# Swapping side chains on a minibinder for the tautomerase PptA

Target, tautomerase PptA from Actinomycetes: MPHLSVKHWPRTFTDAEKADLVASLTEAVTRVFGCDEGSVSIAVESVDQEQWTERVHRPEIEERADLLWKKPNYPQPAPSGGTA

Starting design, a 94-residue minibinder: NLLDPLGSGRYYQFVNIVIETDEPRARDVTESDLEEIAAVAIDFFAGDFVEEADIALAAEEDKGRYRFVIDIMIRLKSKEAAEALGAFVVELNQ

Computed backbone of the complex, before any changes:
């Protein structure tokens, strides 16, 4: 049973937009993993930009550098925006 | 605390998706499959406002459990685009 944890920089969502996100991701996941829609669970969380390095970039990218299939080739969220 | 947290005069949305599963087909999932999921998220989070998007991908397996990471950078066309998505304003409200 696939579980998705979606974290994003803040943006607002209507209830219709939330439903659209869940439906679109569920459809893609069922196609990729060969499961039924009822097997898919999705959690969506807004993460403040100044917390992004600690909560997302460090644990998922920096600490997993040896697990990367494709490395980031883009600027990182402001590491100096609140940390020294 | 900054209007442009990357210091570039550009506007961004970042999305990170972690997928945890024991589905048997997880062993056969490719970069292309993960890119397909990323494309859904990019379209949803930024729509027609995308100037540039890029991704990072990771995968690990332990005893038939798989953990996939899809990290997504989206550079938006303008400040107006970021404001329309509500993406830019939230940093200033903290």
């Amino acid at each position: 049973m696939p579980h998705l944890s979606v974290k994003h920089w803040p943006r607002t969502f209507t209830d219709a937009e939330k439903a659209d996100l869940v439906a679109s991701l569920t459809e893609a996941v069922t196609r990729v993993f060969g499961c039924d829609e009822g097997s898919v669970s999705i959690a969506v969380e807004s993460v403040d930009q100044e917390q992004w390095t600690e909560r997302v970039h460090r644990p998922e990218i920096e600490e997993r550098a040896d697990l990367l299939w494709k490395k980031p080739n883009y600027p990182q969220p402001a590491p100096s925006g609140g940390t020294a | 605390n900054l209007l442009d947290p990357l210091g570039s005069g550009r506007y961004y949305q970042f999305v990170n998706i972690v997928i945890e599963t024991d589905e048997p087909r997880a062993r056969d999932v490719t970069e292309s499959d993960l890119e397909e999921i990323a494309a859904v998220a990019i379209d949803f989070f930024a729509g027609d406002f995308v100037e540039e998007a890029d991704i990072a991908l990771a995968a690990e397996e332990d005893k038939g459990r798989y953990r996939f990471v899809i990290d997504i950078m989206i550079r938006l066309k303008s400040k107006e685009a970021a404001e329309a998505l509500g993406a830019f304003v939230v940093e200033l409200n903290q």

In the starting model, the binder's first strand paired with the target's strand around His3 to Lys7, and its second strand ran along the target's Leu67 to Lys70. Binder helices covered a largely hydrophobic surface including the target's Leu21, Val32 and Phe33. Every structure here, like every gain, loss or tie, was computed rather than measured. Each round applied a few swaps to the baseline, the best design so far.

## Round 1: R25Y/L85K/E91N

The binder's Arg25 lay against the target's Phe33, its Leu85 grazed Arg11 and Thr12, and its Glu91 had no stable partner. The predicted effect on target engagement was neutral, and the baseline stayed. Tyr25 reached the target's Val32 as well as Phe33, and Lys85 hydrogen-bonded to Arg11 through its backbone. Elsewhere, contacts with the target's Pro77 and Trp69 were lost, perhaps cancelling these gains.

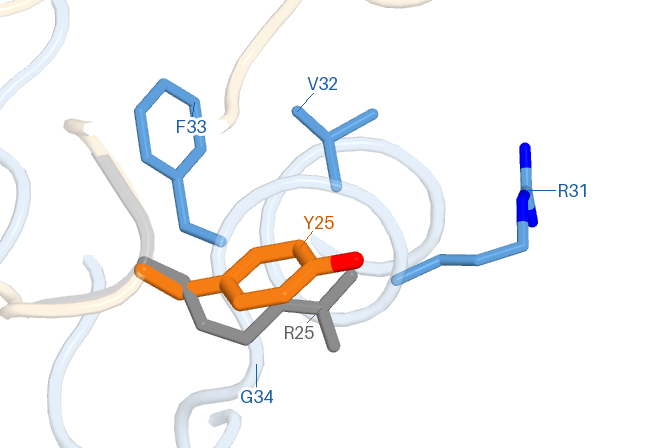
R25Y near the target's Val32 and Phe33, with the old side chain gray, the new one orange and target residues blue. Dashes in these pictures mark polar contacts in a single prediction; only those that persist from model to model count as bonds in the text.

## Round 2: L57I/A58I/V69T

The binder's Leu57 paired through its backbone with the target's Trp69 and Lys70, Ala58 touched Leu67 and Leu68, and Val69 brushed Glu60. In terms of predicted binding, the variant was on par with the baseline and was set aside. Ile57 preserved the pairing, Ile58 extended to the target's Ile61 and Arg64, and Thr69 remained peripheral. There was apparently room for more bulk, but little reward.

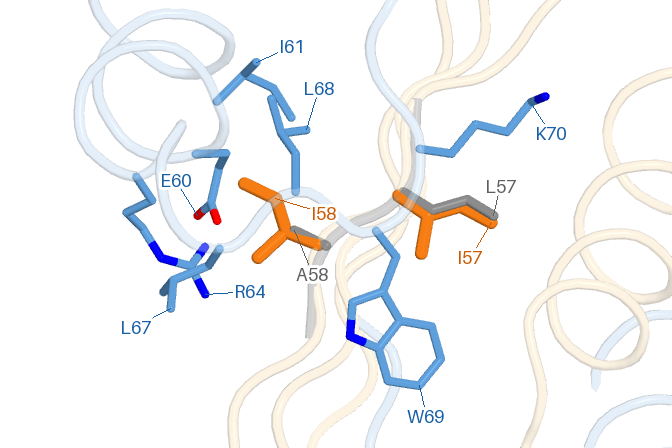
L57I and A58I beside the target's Ile61, Arg64 and Leu67 to Lys70.

## Round 3: L6F/E31I/E36D

The binder's Leu6 rested on the target's Pro77, Glu31 leaned on Trp69, and Glu36 formed a salt bridge with Arg31. With these swaps introduced, modelled binding held steady, leaving the baseline in place. Phe6 added the target's Gln76, and Ile31 still met Trp69. The shorter Asp36 lost the salt bridge, which suggests that this charge pair was dispensable or its loss was offset.

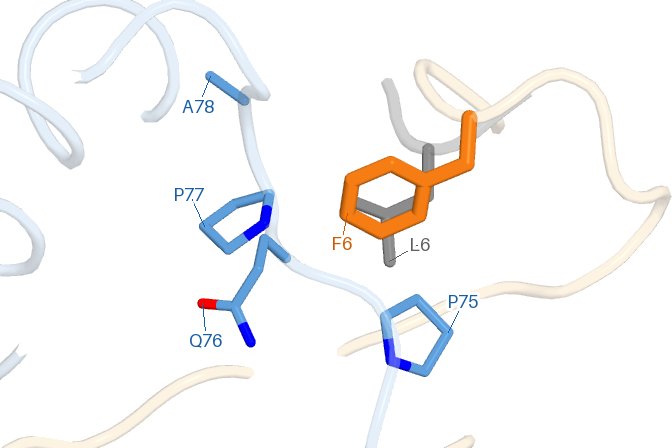
L6F beside the target's Gln76 and Pro77.

## Round 4: F14Y/R25A

The binder's Phe14 paired with the backbone of the target's Trp9 and nestled among Trp9, Trp52, Tyr74 and Pro77, while Arg25 touched Phe33. Computed engagement was comparable to the baseline, so neither swap was kept. Tyr14 retained those contacts and added a hydrogen bond to the backbone of the target's Pro75. Even Ala25 reached Phe33, so a long side chain seemed unnecessary there.

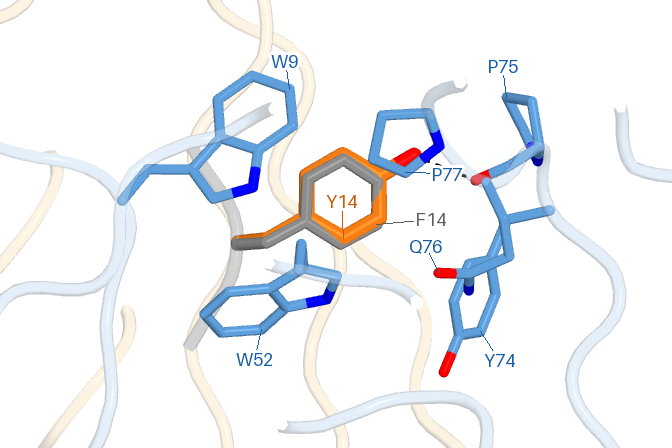
F14Y among the target's Trp9, Trp52, Tyr74, Pro75 and Pro77.

## Round 5: D54Y/F68D/D71R

The binder's Asp54 and Asp71 both met the target's Tyr74, the latter by a hydrogen bond while also touching Ile61. The binder's Phe68 lay against Phe33. As a binder, this variant was predicted to be inferior to the baseline and was dropped.

The pose shifted. Tyr54 and Arg71 now lay around the target's Trp69, and Asp68 scarcely reached Phe33. New salt bridges to the target's Lys70 and Lys71 evidently did not compensate. Placing a charge beside a hydrophobic ring and abandoning Tyr74 were both plausible costs.

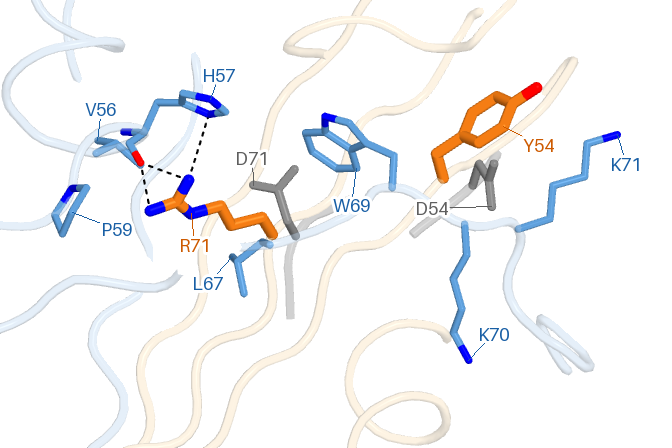
D71R and D54Y near the target's Leu67, Trp69, Lys70 and Lys71.

## Round 6: L57Q/M73V

The binder's Leu57 lay along the target's Lys70, and Met73 touched Tyr74. After these swaps, expected binding was about the same, and the baseline stood. Gln57 gave up the side-chain packing but kept its backbone bonds to the target's Trp69 and Lys70, while Val73 still reached Tyr74. Strand pairing probably mattered more than the leucine itself.

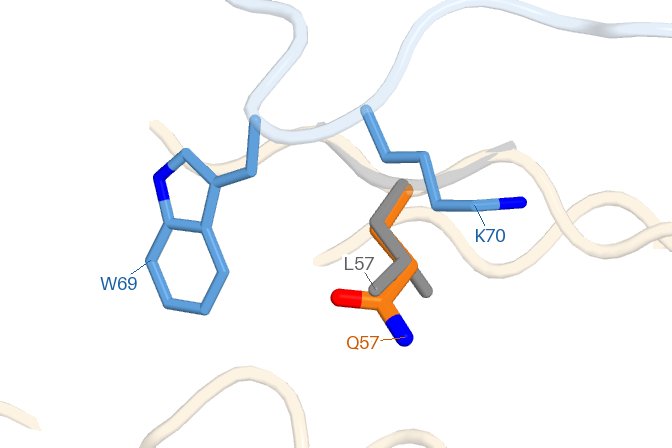
L57Q alongside the target's Trp69 and Lys70.

## Round 7: F68Y/A87K

The binder's Phe68 contacted the target's Phe33, and Ala87 just reached Pro10 and Arg11. Predicted engagement matched the baseline, which was retained. Tyr68 kept an aromatic ring against the target's Phe33 and added Trp69. Lys87 found no lasting partner, perhaps because the target's nearby Arg11 is also positive.

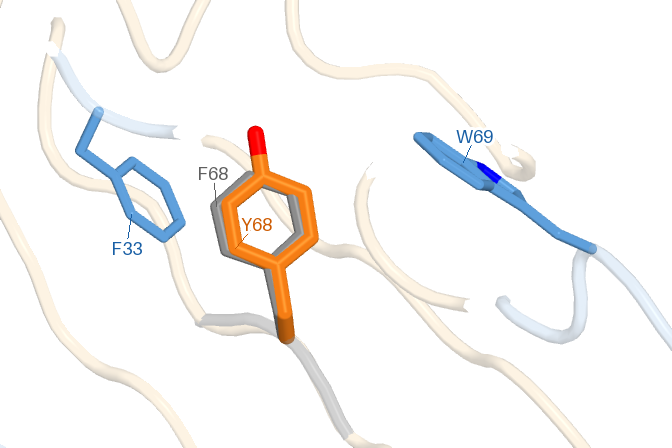
F68Y with the target's Phe33 and Trp69.

## Round 8: N16T/I37V/D71E

The binder's Asn16 paired with the target's Lys7 and touched Trp52 and Val56. Its Ile37 met Val32, and its Asp71 bonded to Tyr74. For modelled binding, the variant was level with the baseline and did not replace it. Thr16 preserved its contacts, whereas the smaller Val37 only skimmed the target. Glu71 hydrogen-bonded to the target's Trp52, His57 and Tyr74, suggesting that either acid suited these hydrogen-bond donors.

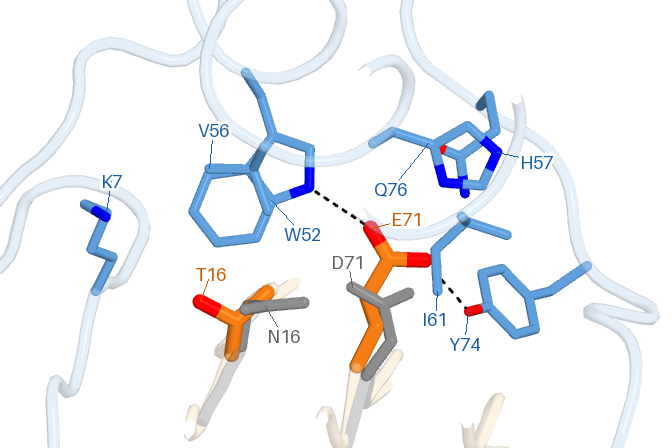
D71E and N16T near the target's Lys7, Trp52, Val56, His57 and Tyr74.

## Round 9: E23D/A26V/V69F

The binder's Glu23 hydrogen-bonded to the backbone of the target's Met1 and lay against Pro2, Phe33 and Cys35. Its Ala26 touched Phe33, and its Val69 grazed Glu60. These swaps gave looser predicted binding and were discarded.

Asp23 had no stable contact, and the binder's Thr21 and Asp22 lost their hold on the target's Pro2 and Met1. Val26 still met Phe33, and Phe69 gained Glu60 and Arg64. Aspartate may have been too short to secure the target's N-terminus, though crowding by the other swaps could have contributed.

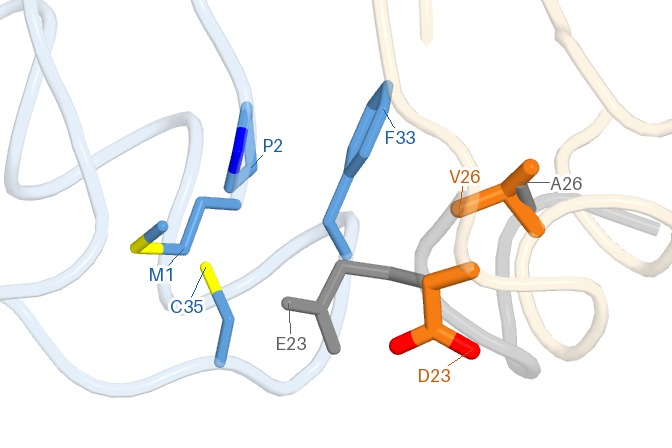
E23D and A26V by the target's Met1, Pro2, Phe33 and Cys35.

## Round 10: P5A/F14P/D54S

The binder's Pro5 touched the target's Trp9, Phe14 spanned Trp9, Trp52, Tyr74 and Pro77, and Asp54 met Tyr74. Computed engagement was similar to the baseline, and the swaps were not adopted. Ala5 and Ser54 made no lasting contacts, while Pro14 kept only the target's Trp9, including the backbone pairing, and Trp52. The contacts did not explain why so much lost packing was tolerated.

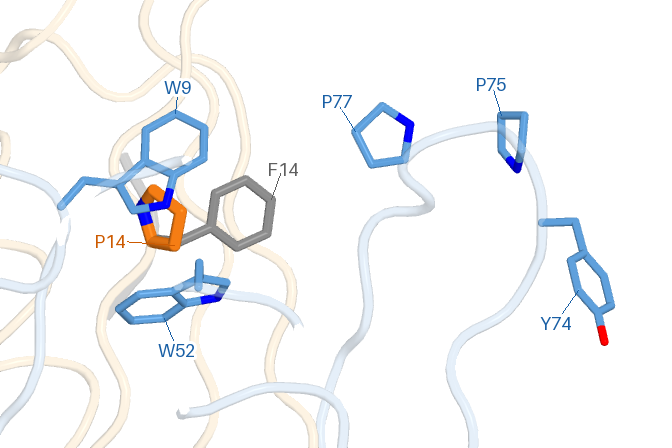
F14P near the target's Trp9, Trp52, Tyr74 and Pro77.

## Round 11: L6I/L57E

The binder's Leu6 sat on the target's Pro77, and Leu57 ran beside Trp69 and Lys70. In predicted binding, the variant tied with the baseline, which carried on. Ile6 moved to the target's Pro75, Glu57 kept the strand pairing, and the binder's Asp54 gained a salt bridge with Lys70. Extra negative charge near this lysine apparently offered little.

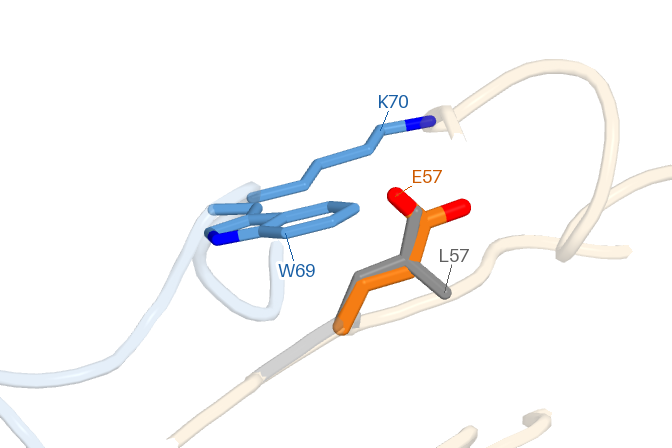
L57E next to the target's Trp69 and Lys70.

## Round 12: G7E/F44N

The binder's Gly7 had no stable target contact, while Phe44 lay across the target's Phe13, Glu17 and Leu21. With this pair introduced, predicted binding tightened, and the variant became the baseline.

Glu7 also stayed clear of the target. Asn44 touched the target's Leu21 and hydrogen-bonded to its backbone. The binder's Phe45 now reached Val6, and its Leu6 gained Pro75 and Gln76. A smaller, polar residue may have let the helix settle better, or replacing glycine may have steadied the loop; neither swap was tested alone.

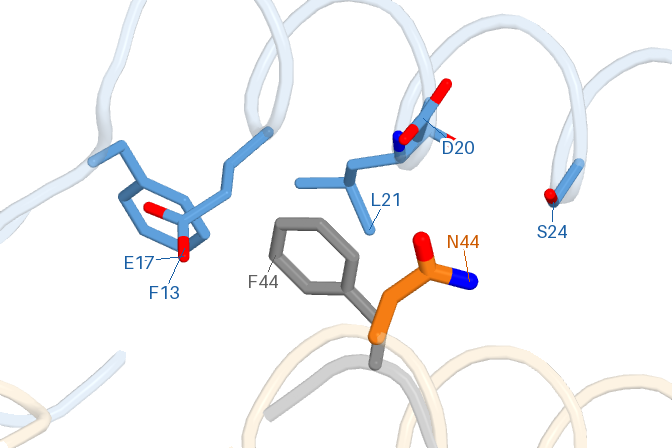
F44N facing the target's Phe13, Glu17 and Leu21.

## Round 13: D54S/A87M/E91L

The binder's Asp54 touched the target's Tyr74, Ala87 brushed Pro10 and Arg11, and Glu91 had no regular partner. Modelled engagement improved over the baseline, and all three swaps were carried forward.

Ser54 kept the target's Tyr74 and hydrogen-bonded to Asn73. Met87 settled against Trp9 and Arg11, the binder's Val90 engaged Pro10 and Arg11, and Leu91 made no steady contact. Flexible, nonpolar methionine plausibly suited the tryptophan ring and arginine's hydrocarbon stem. D54S had also appeared in the neutral round 10, so its share was uncertain.

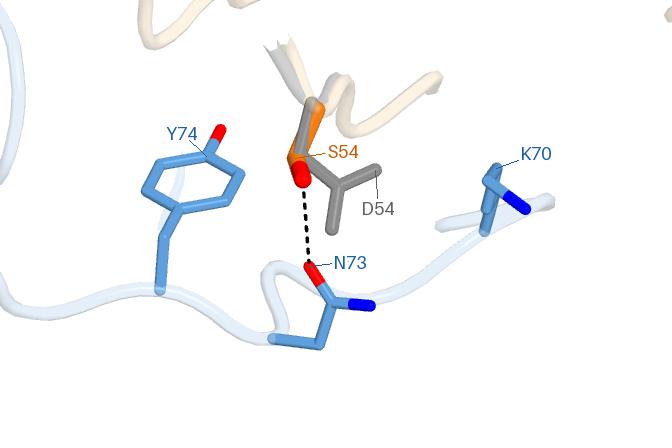
D54S near the target's Lys70, Asn73 and Tyr74.

## Round 14: L57F/M87Y

The binder's Leu57 paired with the target's Trp69 and Lys70, and Met87 touched Trp9 and Arg11. The variant was predicted to bind less well than the baseline and was rejected. Phe57 kept leucine's contacts, although the binder's Ile55 lost Lys70. Tyr87 retained the target's Arg11 but not Trp9. Since position 57 had tolerated several substitutions, the rigid tyrosine was a reasonable suspect, but no ring had been tried at 57 before.

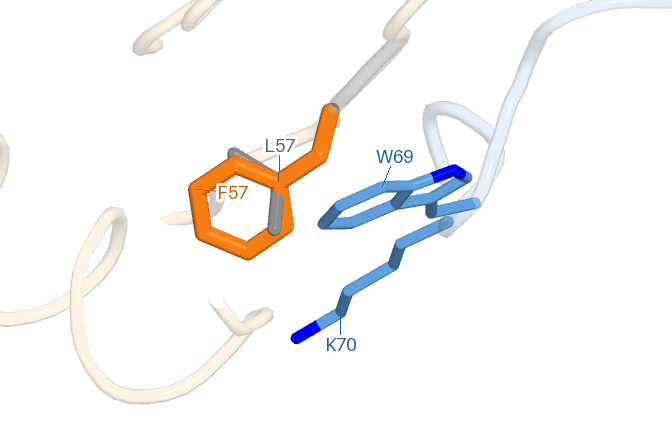
L57F beside the target's Trp69 and Lys70.

## Round 15: Q13R/F14S/R25E

The binder's Gln13 lay against the target's Trp9 and hydrogen-bonded to its backbone. Its Phe14 sat in the neighbouring aromatic cluster, and its Arg25 touched Phe33. These swaps loosened expected binding sharply, so the baseline remained.

Arg13 bonded to the backbone of the target's Pro10 instead, Ser14 lost Tyr74 and Pro77, and Glu25 still met Phe33. The binder's Leu6 also left Trp9. Proline at 14 had shed the same contacts without a net penalty, which cast suspicion on Q13R without isolating it.

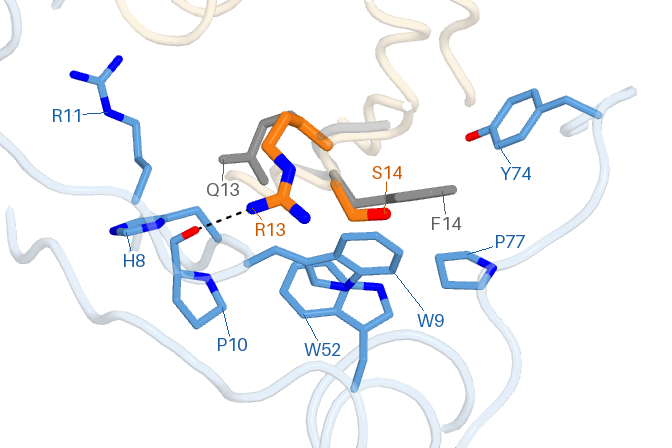
F14S and Q13R around the target's Trp9, Pro10, Trp52 and Tyr74.

## Round 16: Q13L/V15Y/F45Y

The binder's Gln13 bonded to the target's Trp9, Val15 skimmed Val6 to His8 and Trp52, and Phe45 nestled among Val6, His8, Arg11, Phe13 and Leu21. Predicted engagement fell far below the baseline, and the variant was dropped.

Leu13, lacking a polar side chain, lost the hydrogen bond. Tyr15 pressed against the target's Val6 and His8, while Tyr45 bonded to Trp9's backbone but lost Val6 and Leu21. The binder's Asn44 lost its bond to Leu21 too. The tyrosines may have crowded each other, compounding the loss of glutamine.

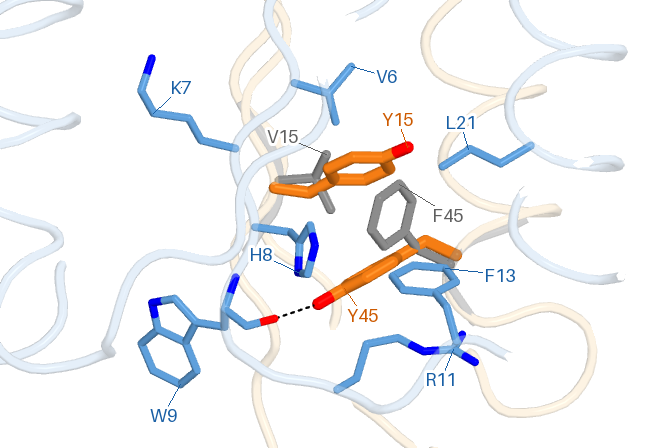
F45Y and V15Y near the target's Val6, His8, Trp9, Phe13 and Leu21.

## The resulting design

The best design came from round 13 and carried G7E/F44N/D54S/A87M/E91L. It was predicted to bind far better than the start, with a confidently modelled interface.

Final sequence: NLLDPLESGRYYQFVNIVIETDEPRARDVTESDLEEIAAVAIDNFAGDFVEEASIALAAEEDKGRYRFVIDIMIRLKSKEAAEALGMFVVLLNQ

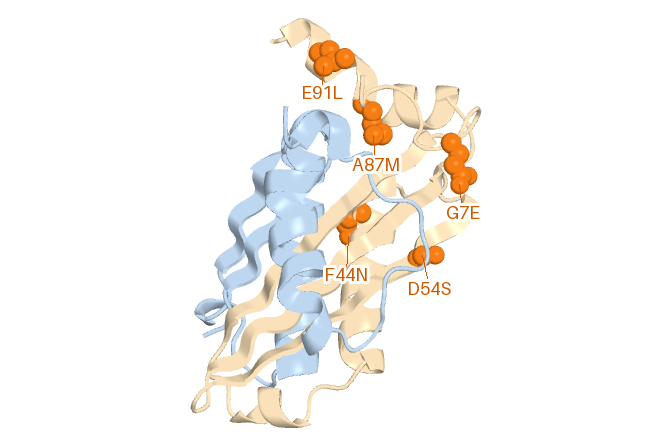
The final complex, with the target pale blue, the binder pale orange and side chains differing from the start as orange spheres.

## What this target wants

The predictions favored a binder that pairs strands with the target's His3 to Trp9 and Leu67 to Lys70, supported by nonpolar contacts such as binder Ile17, Ile19 and an aromatic residue at 68 around the target's Leu4, Val6 and Phe33.

Near the target's Trp9 and Arg11, they favored binder Gln13 for its hydrogen bond, Phe45 for hydrophobic packing and a flexible Met87. Elsewhere they favored Glu23 reaching the target's N-terminus, an acid at 71 bonding to Tyr74, and small polar residues at 44 and 54, with Glu7 and Leu91 carried along. Binder positions 6, 14, 25 and 57 allowed some variety.

Changes to avoid, all inferred from combined swaps, were replacing Gln13, shortening Glu23, putting a charge at 68 or arginine at 71, and introducing tyrosines at 15, 45, 54 or 87. Additional contacts alone did not reliably improve predicted binding.